Scientist: The target is a KTSC domain-containing protein from Gammaproteobacteria.

Target sequence: MTKYRNLNGNSSVAGYEITPYHIDIVFNDNSLYRYDYGVTGQSHVETMKSLALRGWGLCSYIQRFVKKKYAAKSKYLSI

Starting minibinder: QSAAEEALKEVAKTIDPEDLETFYELLEELIEEIKGASLSEAEKILDEMAEKLQKKFTDDNAAKFYQAFYEVAMEQLSQ

Predicted starting complex, target first:
């Protein structure tokens, strides 16, 4: 899991993992959300990948555009 | 050449003519509000703009227009 840079300092996103067809987001409360091409949509997933790499604006995008469009929700277990 | 110019060109290719005036009015509002903003202030401004976009456009168009607004904001903050 890659640490989110959190350039503004107040994001609830802690980390992310990018794969060809999805992005996983870990929040500060250890919740894990998967956003994929099938459920979320390719355009949203690719935008989220860009925002994740930029380190700014990802949480706002999630809240506004993909809040309920996750493919899976679970607890993140750092191993 | 810039990510902001690319995003605006993509919008221009696909935007309905009836939406064009509203798009640029909101973009001008963004540019004015983001002058001198910190990253934290800019994220809040973009969130407010995302809400306005969602009220005026379809979900798909609002996400595309938000991506353009994000790139313009990043360009302005880097100045």
């Amino acid at each position: 899991m890659t640490k989110y840079r959190n350039l503004n300092g107040n994001s609830s996103v802690a980390g992310y993992e990018i794969t060809p067809y999805h992005i996983d987001i870990v929040f500060n409360d250890n919740s894990l959300y998967r956003y994929d091409y099938g459920v979320t949509g390719q355009s949203h997933v690719e935008t989220m990948k860009s925002l994740a790499l930029r380190g700014w604006g990802l949480c706002s995008y999630i809240q506004r555009f993909v809040k309920k469009k996750y493919a899976a929700k679970s607890k993140y277990l750092s191993i | 050449q810039s990510a902001a110019e690319e995003a605006l060109k993509e919008v221009a290719k696909t935007i309905d003519p009836e939406d064009l005036e509203t798009f640029y009015e909101l973009l001008e509002e963004l540019i004015e509000e983001i002058k001198g903003a910190s990253l934290s202030e800019a994220e809040k401004i973009l969130d407010e703009m995302a809400e306005k976009l969602q009220k005026k456009f379809t979900d798909d168009n609002a996400a595309k227009f938000y991506q353009a607004f994000y790139e313009v904001a990043m360009e302005q903050l880097s100045q």

All structures and outcomes are computed, not measured, and may be mistaken.

Does E43->D/A50->V/Q54->N in the binder favour or disfavour binding?

Colleague: It strongly disfavours predicted binding. Originally, binder E43 hydrogen-bonds to target N8, A50 rests against target R64 and F65, and Q54 bonds to that arginine's backbone. The candidate has no reliable placement. Shorter polar side chains or crowding by valine could be responsible.

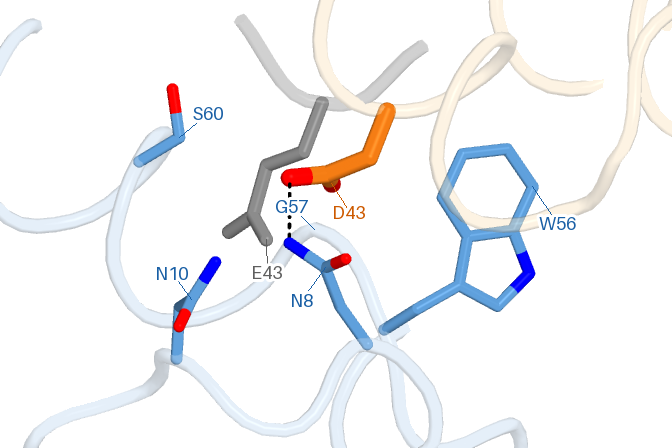
E43->D, with the old side chain gray, the new one orange, and target residues including N8, W56 and S60 blue. The close-ups each come from a single predicted structure, whose polar contacts are dashed; some don't hold up in repeat predictions, and the text doesn't count them.

Scientist: Say we engineer M74->D into the starting binder. Gain, loss, or no real change?

Colleague: A large predicted gain, making this the current lead. Methionine simply lies against target W56. Aspartate keeps that contact, hydrogen-bonds to the tryptophan and forms a salt bridge with target R54. A carboxylate seems well suited to this pairing of a donor and a positive charge.

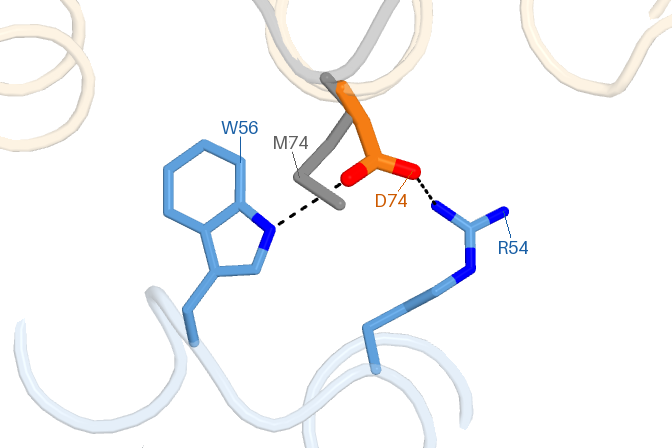
M74->D beside target R54 and W56.

Scientist: Would D74->P be a step backward?

Colleague: Yes, predicted binding worsens sharply, so D74 stays. Proline still touches target W56 but supplies neither the hydrogen bond nor the salt bridge. It may also distort the binder's fourth helix.

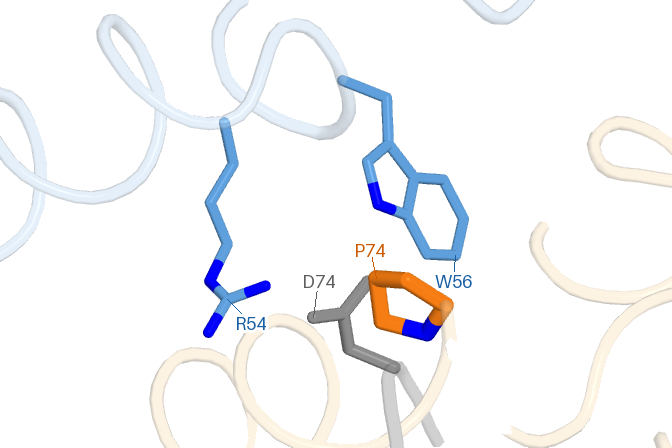
D74->P beside target R54 and W56.

Scientist: Does A50->K/E71->D/A73->G favour binding?

Colleague: It heavily disfavours modelled binding. In the current lead, A50 sits against target R64 and F65, E71 pairs with target R54, and A73 grazes target W56. No convincing complex emerges afterward. Lysine might repel the nearby arginine and glycine might loosen the helix, but the effects cannot be separated.

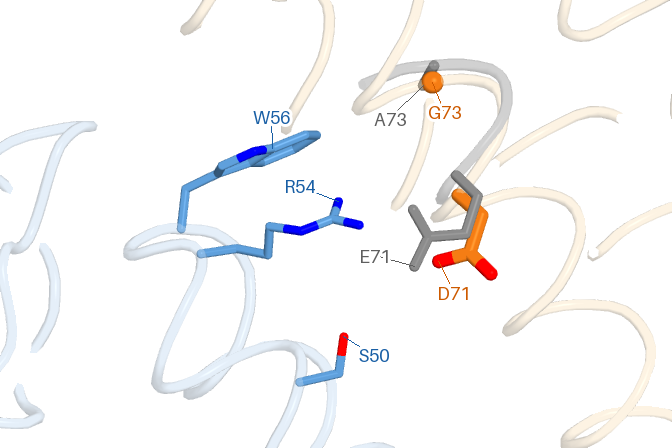
E71->D and A73->G overlaid on the earlier pose, near target S50, R54 and W56.

Scientist: Say we introduce D47->Q/A63->W/Y70->V. Gain, loss, or neither?

Colleague: A large predicted loss, with no dependable binding arrangement. Binder D47's salt bridge to target R64 needs a charge that glutamine lacks, and tryptophan adds bulk beside target F65. Valine probably cannot replace binder Y70, which spans target L51, R54 and W56 and hydrogen-bonds to the last.

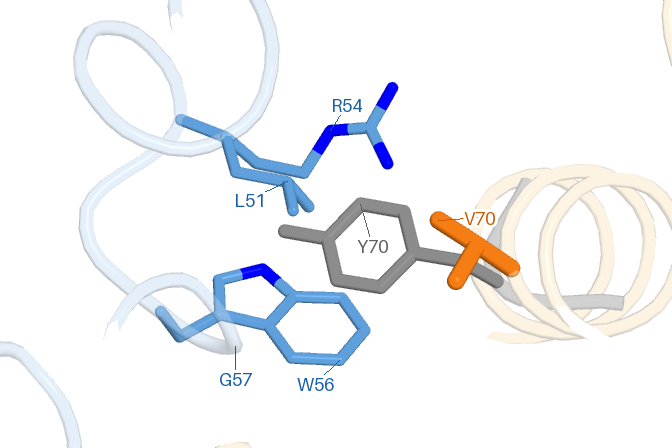
Y70->V among target L51, R54, W56 and G57.

Scientist: Would A62->M set the binder back?

Colleague: Yes, computed binding worsens. Methionine packs against target F65, which alanine only brushes, but binder L46 loses target W56 and binder D47 loses its salt bridge to target R64. The new contacts, including hydrogen bonds elsewhere, apparently fail to compensate.

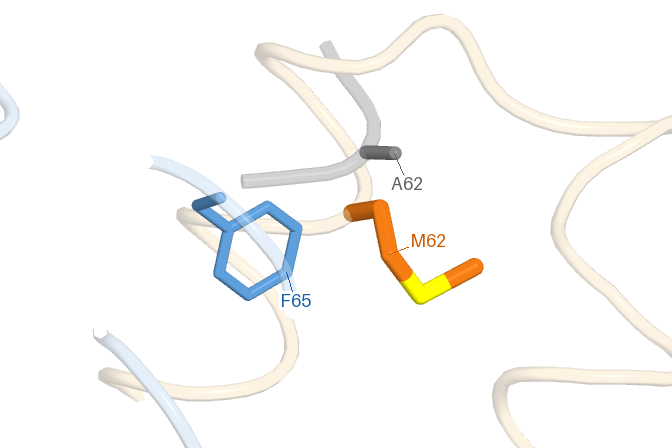
A62->M next to target F65.

Scientist: Is Y66->R favourable or unfavourable?

Colleague: Very unfavourable for predicted binding. Binder Y66 nestles against target Y61 and F65, whereas the arginine candidate finds no clear docking position. This aromatic patch probably prefers a ring to a flexible, charged chain.

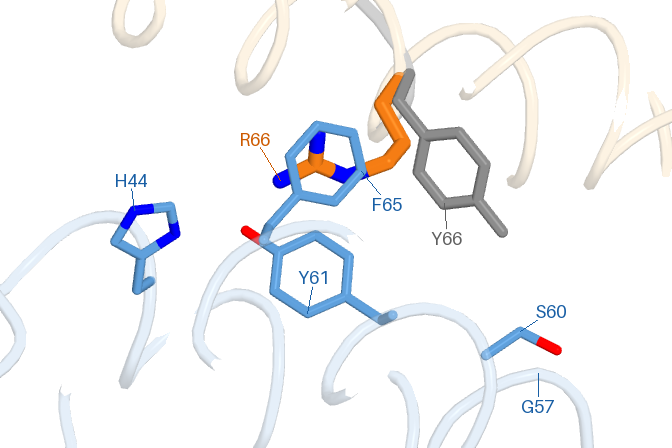
Y66->R overlaid on the earlier pose, near target Y61 and F65.

Scientist: Suppose we make D47->S. Gain, loss, or no real change?

Colleague: No real change is predicted, and the current lead keeps D47. Serine trades the salt bridge with target R64 for hydrogen bonds to it, while binder S40 and E43 gain contacts. The charge at binder position 47 therefore looks dispensable.

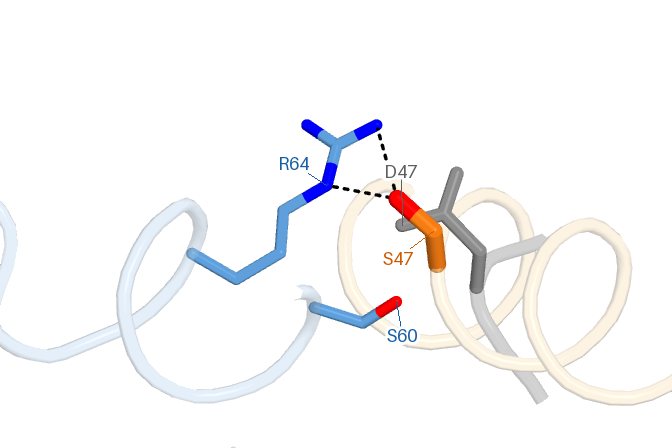
D47->S beside target S60 and R64.

Scientist: Would I34->V/D59->E/D74->M be a step backward?

Colleague: Yes, predicted binding weakens. Binder position 34 has no lasting target contact either way, and E59 preserves the salt bridge to target K69. Methionine gives up the polar bonds to target R54 and W56, the likeliest cause given the earlier single substitution there.

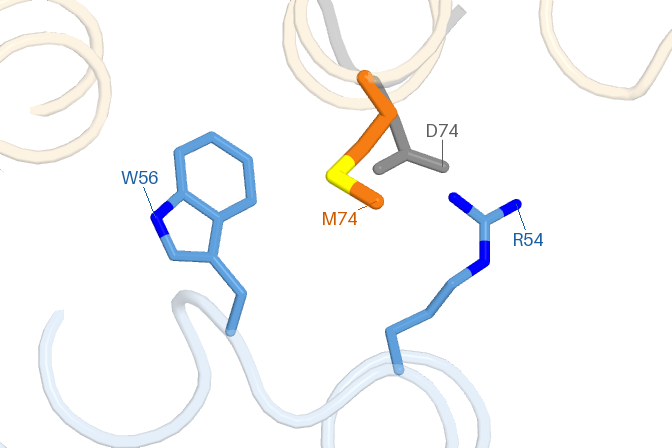
D74->M beside target R54 and W56.

Scientist: Does A42->S/A62->G/Q67->N favour or disfavour binding?

Colleague: It disfavours modelled binding. Binder position 42 still meets target W56, while the other two still skim target F65 and T47. Binder D74 loses its packing against target W56, but otherwise the contacts explain little. All three new residues are poorer helix formers, which may matter.

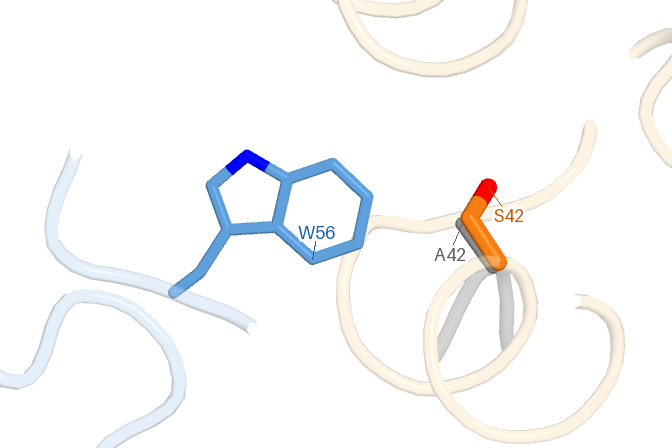
A42->S next to target W56.

Scientist: Say we build in L46->M/A62->I/Y70->W. Gain or loss?

Colleague: A large computed loss. Binder L46 and Y70 both engage target W56 in the current lead, with A62 close to target F65, but the candidate cannot be placed with any certainty. Tryptophan lacks tyrosine's hydroxyl and needs more room, though either accompanying substitution could contribute.

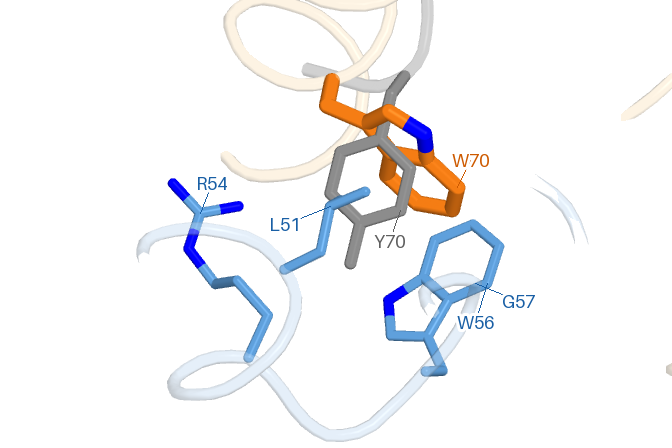
Y70->W overlaid on the earlier pose, among target L51, R54 and W56.

Scientist: Is A63->F a step backward?

Colleague: Yes, binding is expected to worsen. Alanine touches target F65, and phenylalanine also reaches target S43, H44 and Y61. Binder D59 loses its salt bridge to target K69, perhaps reflecting a shift to fit the ring, but the contacts give no clear explanation.

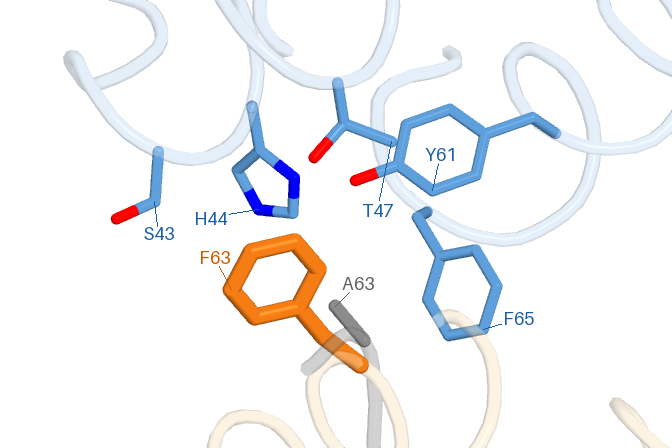
A63->F among target S43, H44, Y61 and F65.

Scientist: Does E51->P/A63->Y/Y70->Q help or hinder binding?

Colleague: It greatly hinders predicted binding, leaving no trustworthy complex. Binder E51 and A63 ordinarily lean on target R64 and F65. Proline may disrupt the third helix, tyrosine adds bulk, and glutamine removes the ring lying against target W56. Any of these could hurt.

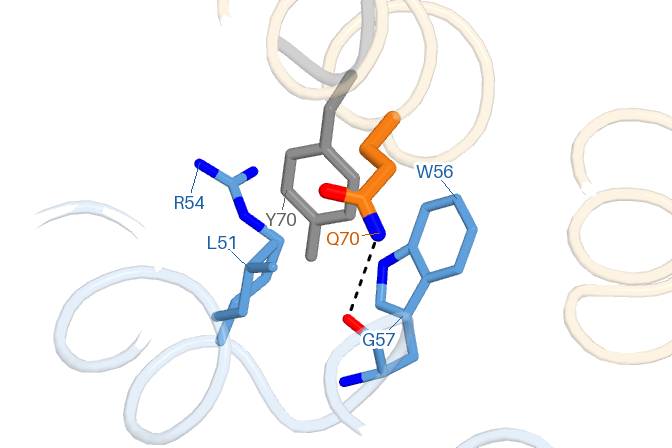
Y70->Q among target L51, R54 and W56.

Scientist: Say we engineer in Q54->L. Gain, loss, or no real change?

Colleague: A predicted gain, and L54 joins D74 in the current lead. Glutamine hydrogen-bonds to target R64 and touches target F65, while leucine packs against both. Arginine has a hydrocarbon stem, so nonpolar contact here plausibly outweighs the lost bonds. Binder D59's salt bridge disappears here too, suggesting it is not essential.

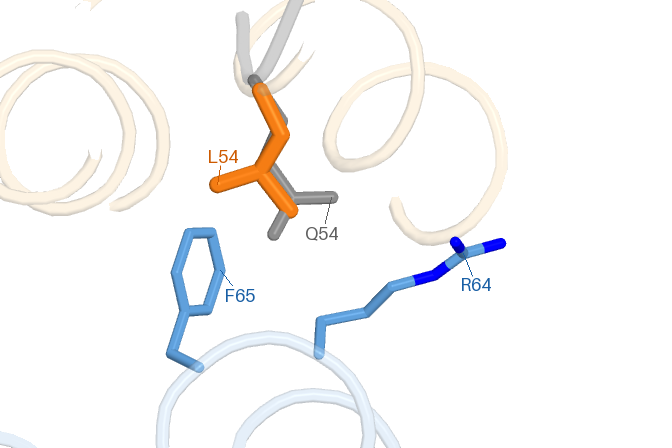
Q54->L beside target R64 and F65.

Scientist: Would L77->G be a step backward?

Colleague: Yes, a big one for modelled binding. Binder L77 rests against target W56, and with glycine no credible bound arrangement appears. Removing the side chain probably uncovers part of the tryptophan and may fray the helix end.

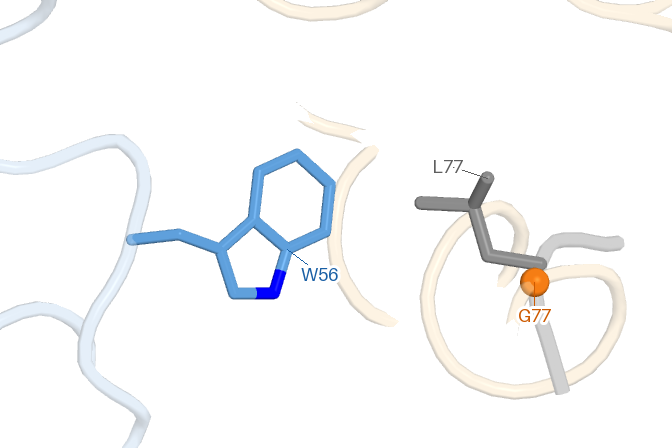
L77->G next to target W56.

Scientist: Does Q67->F favour or disfavour binding?

Colleague: It favours predicted binding and enters the current lead. Glutamine touches and hydrogen-bonds to target T47, whereas phenylalanine lies across target T47, S50 and L51. Broader nonpolar coverage of this helix face seems worth more than the hydrogen bond.

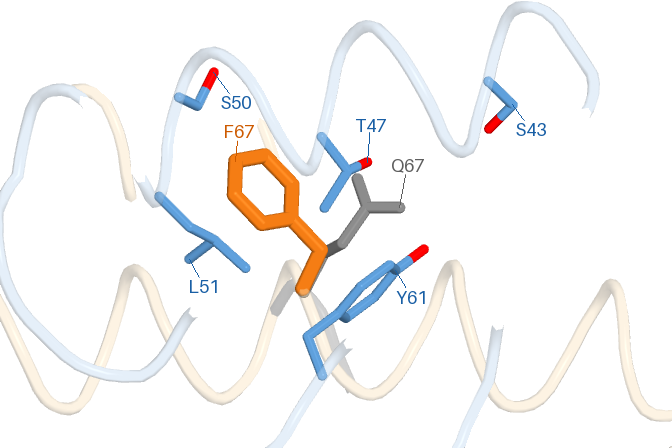
Q67->F near target T47, S50 and L51.

Scientist: Suppose we add L39->V/Y66->F/E71->L. Gain, loss, or neither?

Colleague: A computed gain, so all three carry forward. Binder V39 retains the contacts with target L7, N8 and W56, and binder F66 keeps those with target Y61 and F65 without a hydroxyl. Binder L71 replaces a salt bridge to target R54 with packing. Binder S40 and E43 also gain contacts, and no single substitution can take the credit.

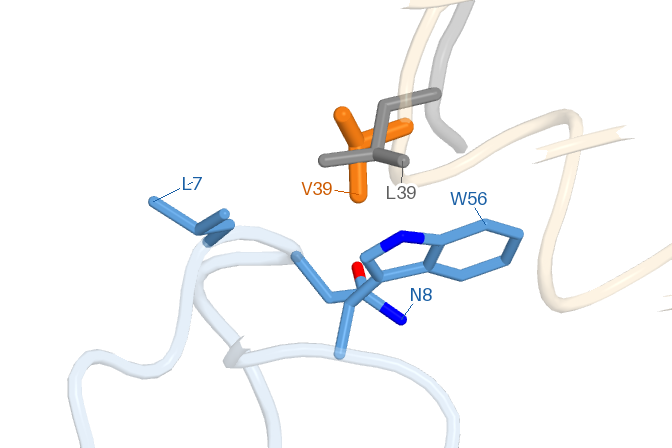
L39->V beside target L7, N8 and W56.

Scientist: Would L46->K/A62->L/A73->S set the binder back?

Colleague: Yes, predicted binding falls steeply, with no well-defined complex. Binder L46 and A73 both lie against target W56, where a charge and a hydroxyl may be poorly tolerated. Leucine could also crowd target F65, which binder A62 hardly reaches.

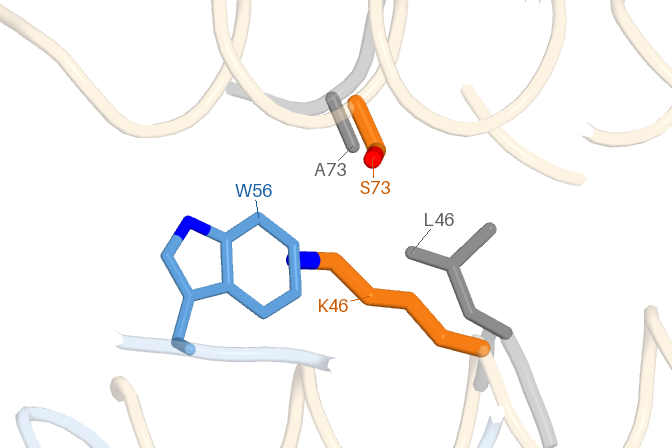
L46->K and A73->S overlaid on the earlier pose, beside target W56.

Scientist: Which design comes out best overall?

Colleague: The one carrying L39->V/Q54->L/Y66->F/Q67->F/E71->L/M74->D, predicted to bind far better than the start, with a confidently modelled interface.

Its sequence: QSAAEEALKEVAKTIDPEDLETFYELLEELIEEIKGASVSEAEKILDEMAEKLLKKFTDDNAAKFFFAFYLVADEQLSQ

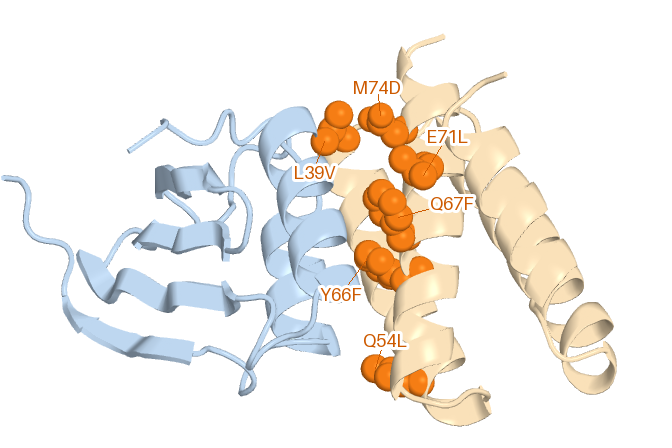
The final complex, with the target pale blue, the binder pale orange, and side chains differing from the start as orange spheres.

Scientist: What does this target want from a binder?

Colleague: The predictions favour surrounding target W56 with nonpolar side chains from the third and fourth helices: binder V39, A42, L46, A73 and L77. Binder Y70 adds a hydrogen-bonding ring, and D74 a carboxylate linking target W56 and R54. Binder E43 supplies hydrogen bonds to target N8 and S60.

They also favour an aromatic ring at binder position 66 against target Y61 and F65, leucine at binder 54 against target R64 and F65, and phenylalanine at binder 67 along target T47, S50 and L51. Salt bridges from binder positions 47, 59 and 71 appear optional.

In the binder, the predictions argue against enlarging A62 or A63, putting arginine at 66, losing the carboxylate at 74, or stripping the side chain from 77. Replacing L46, A50 or Y70 also looks risky, although that evidence comes only from combined substitutions.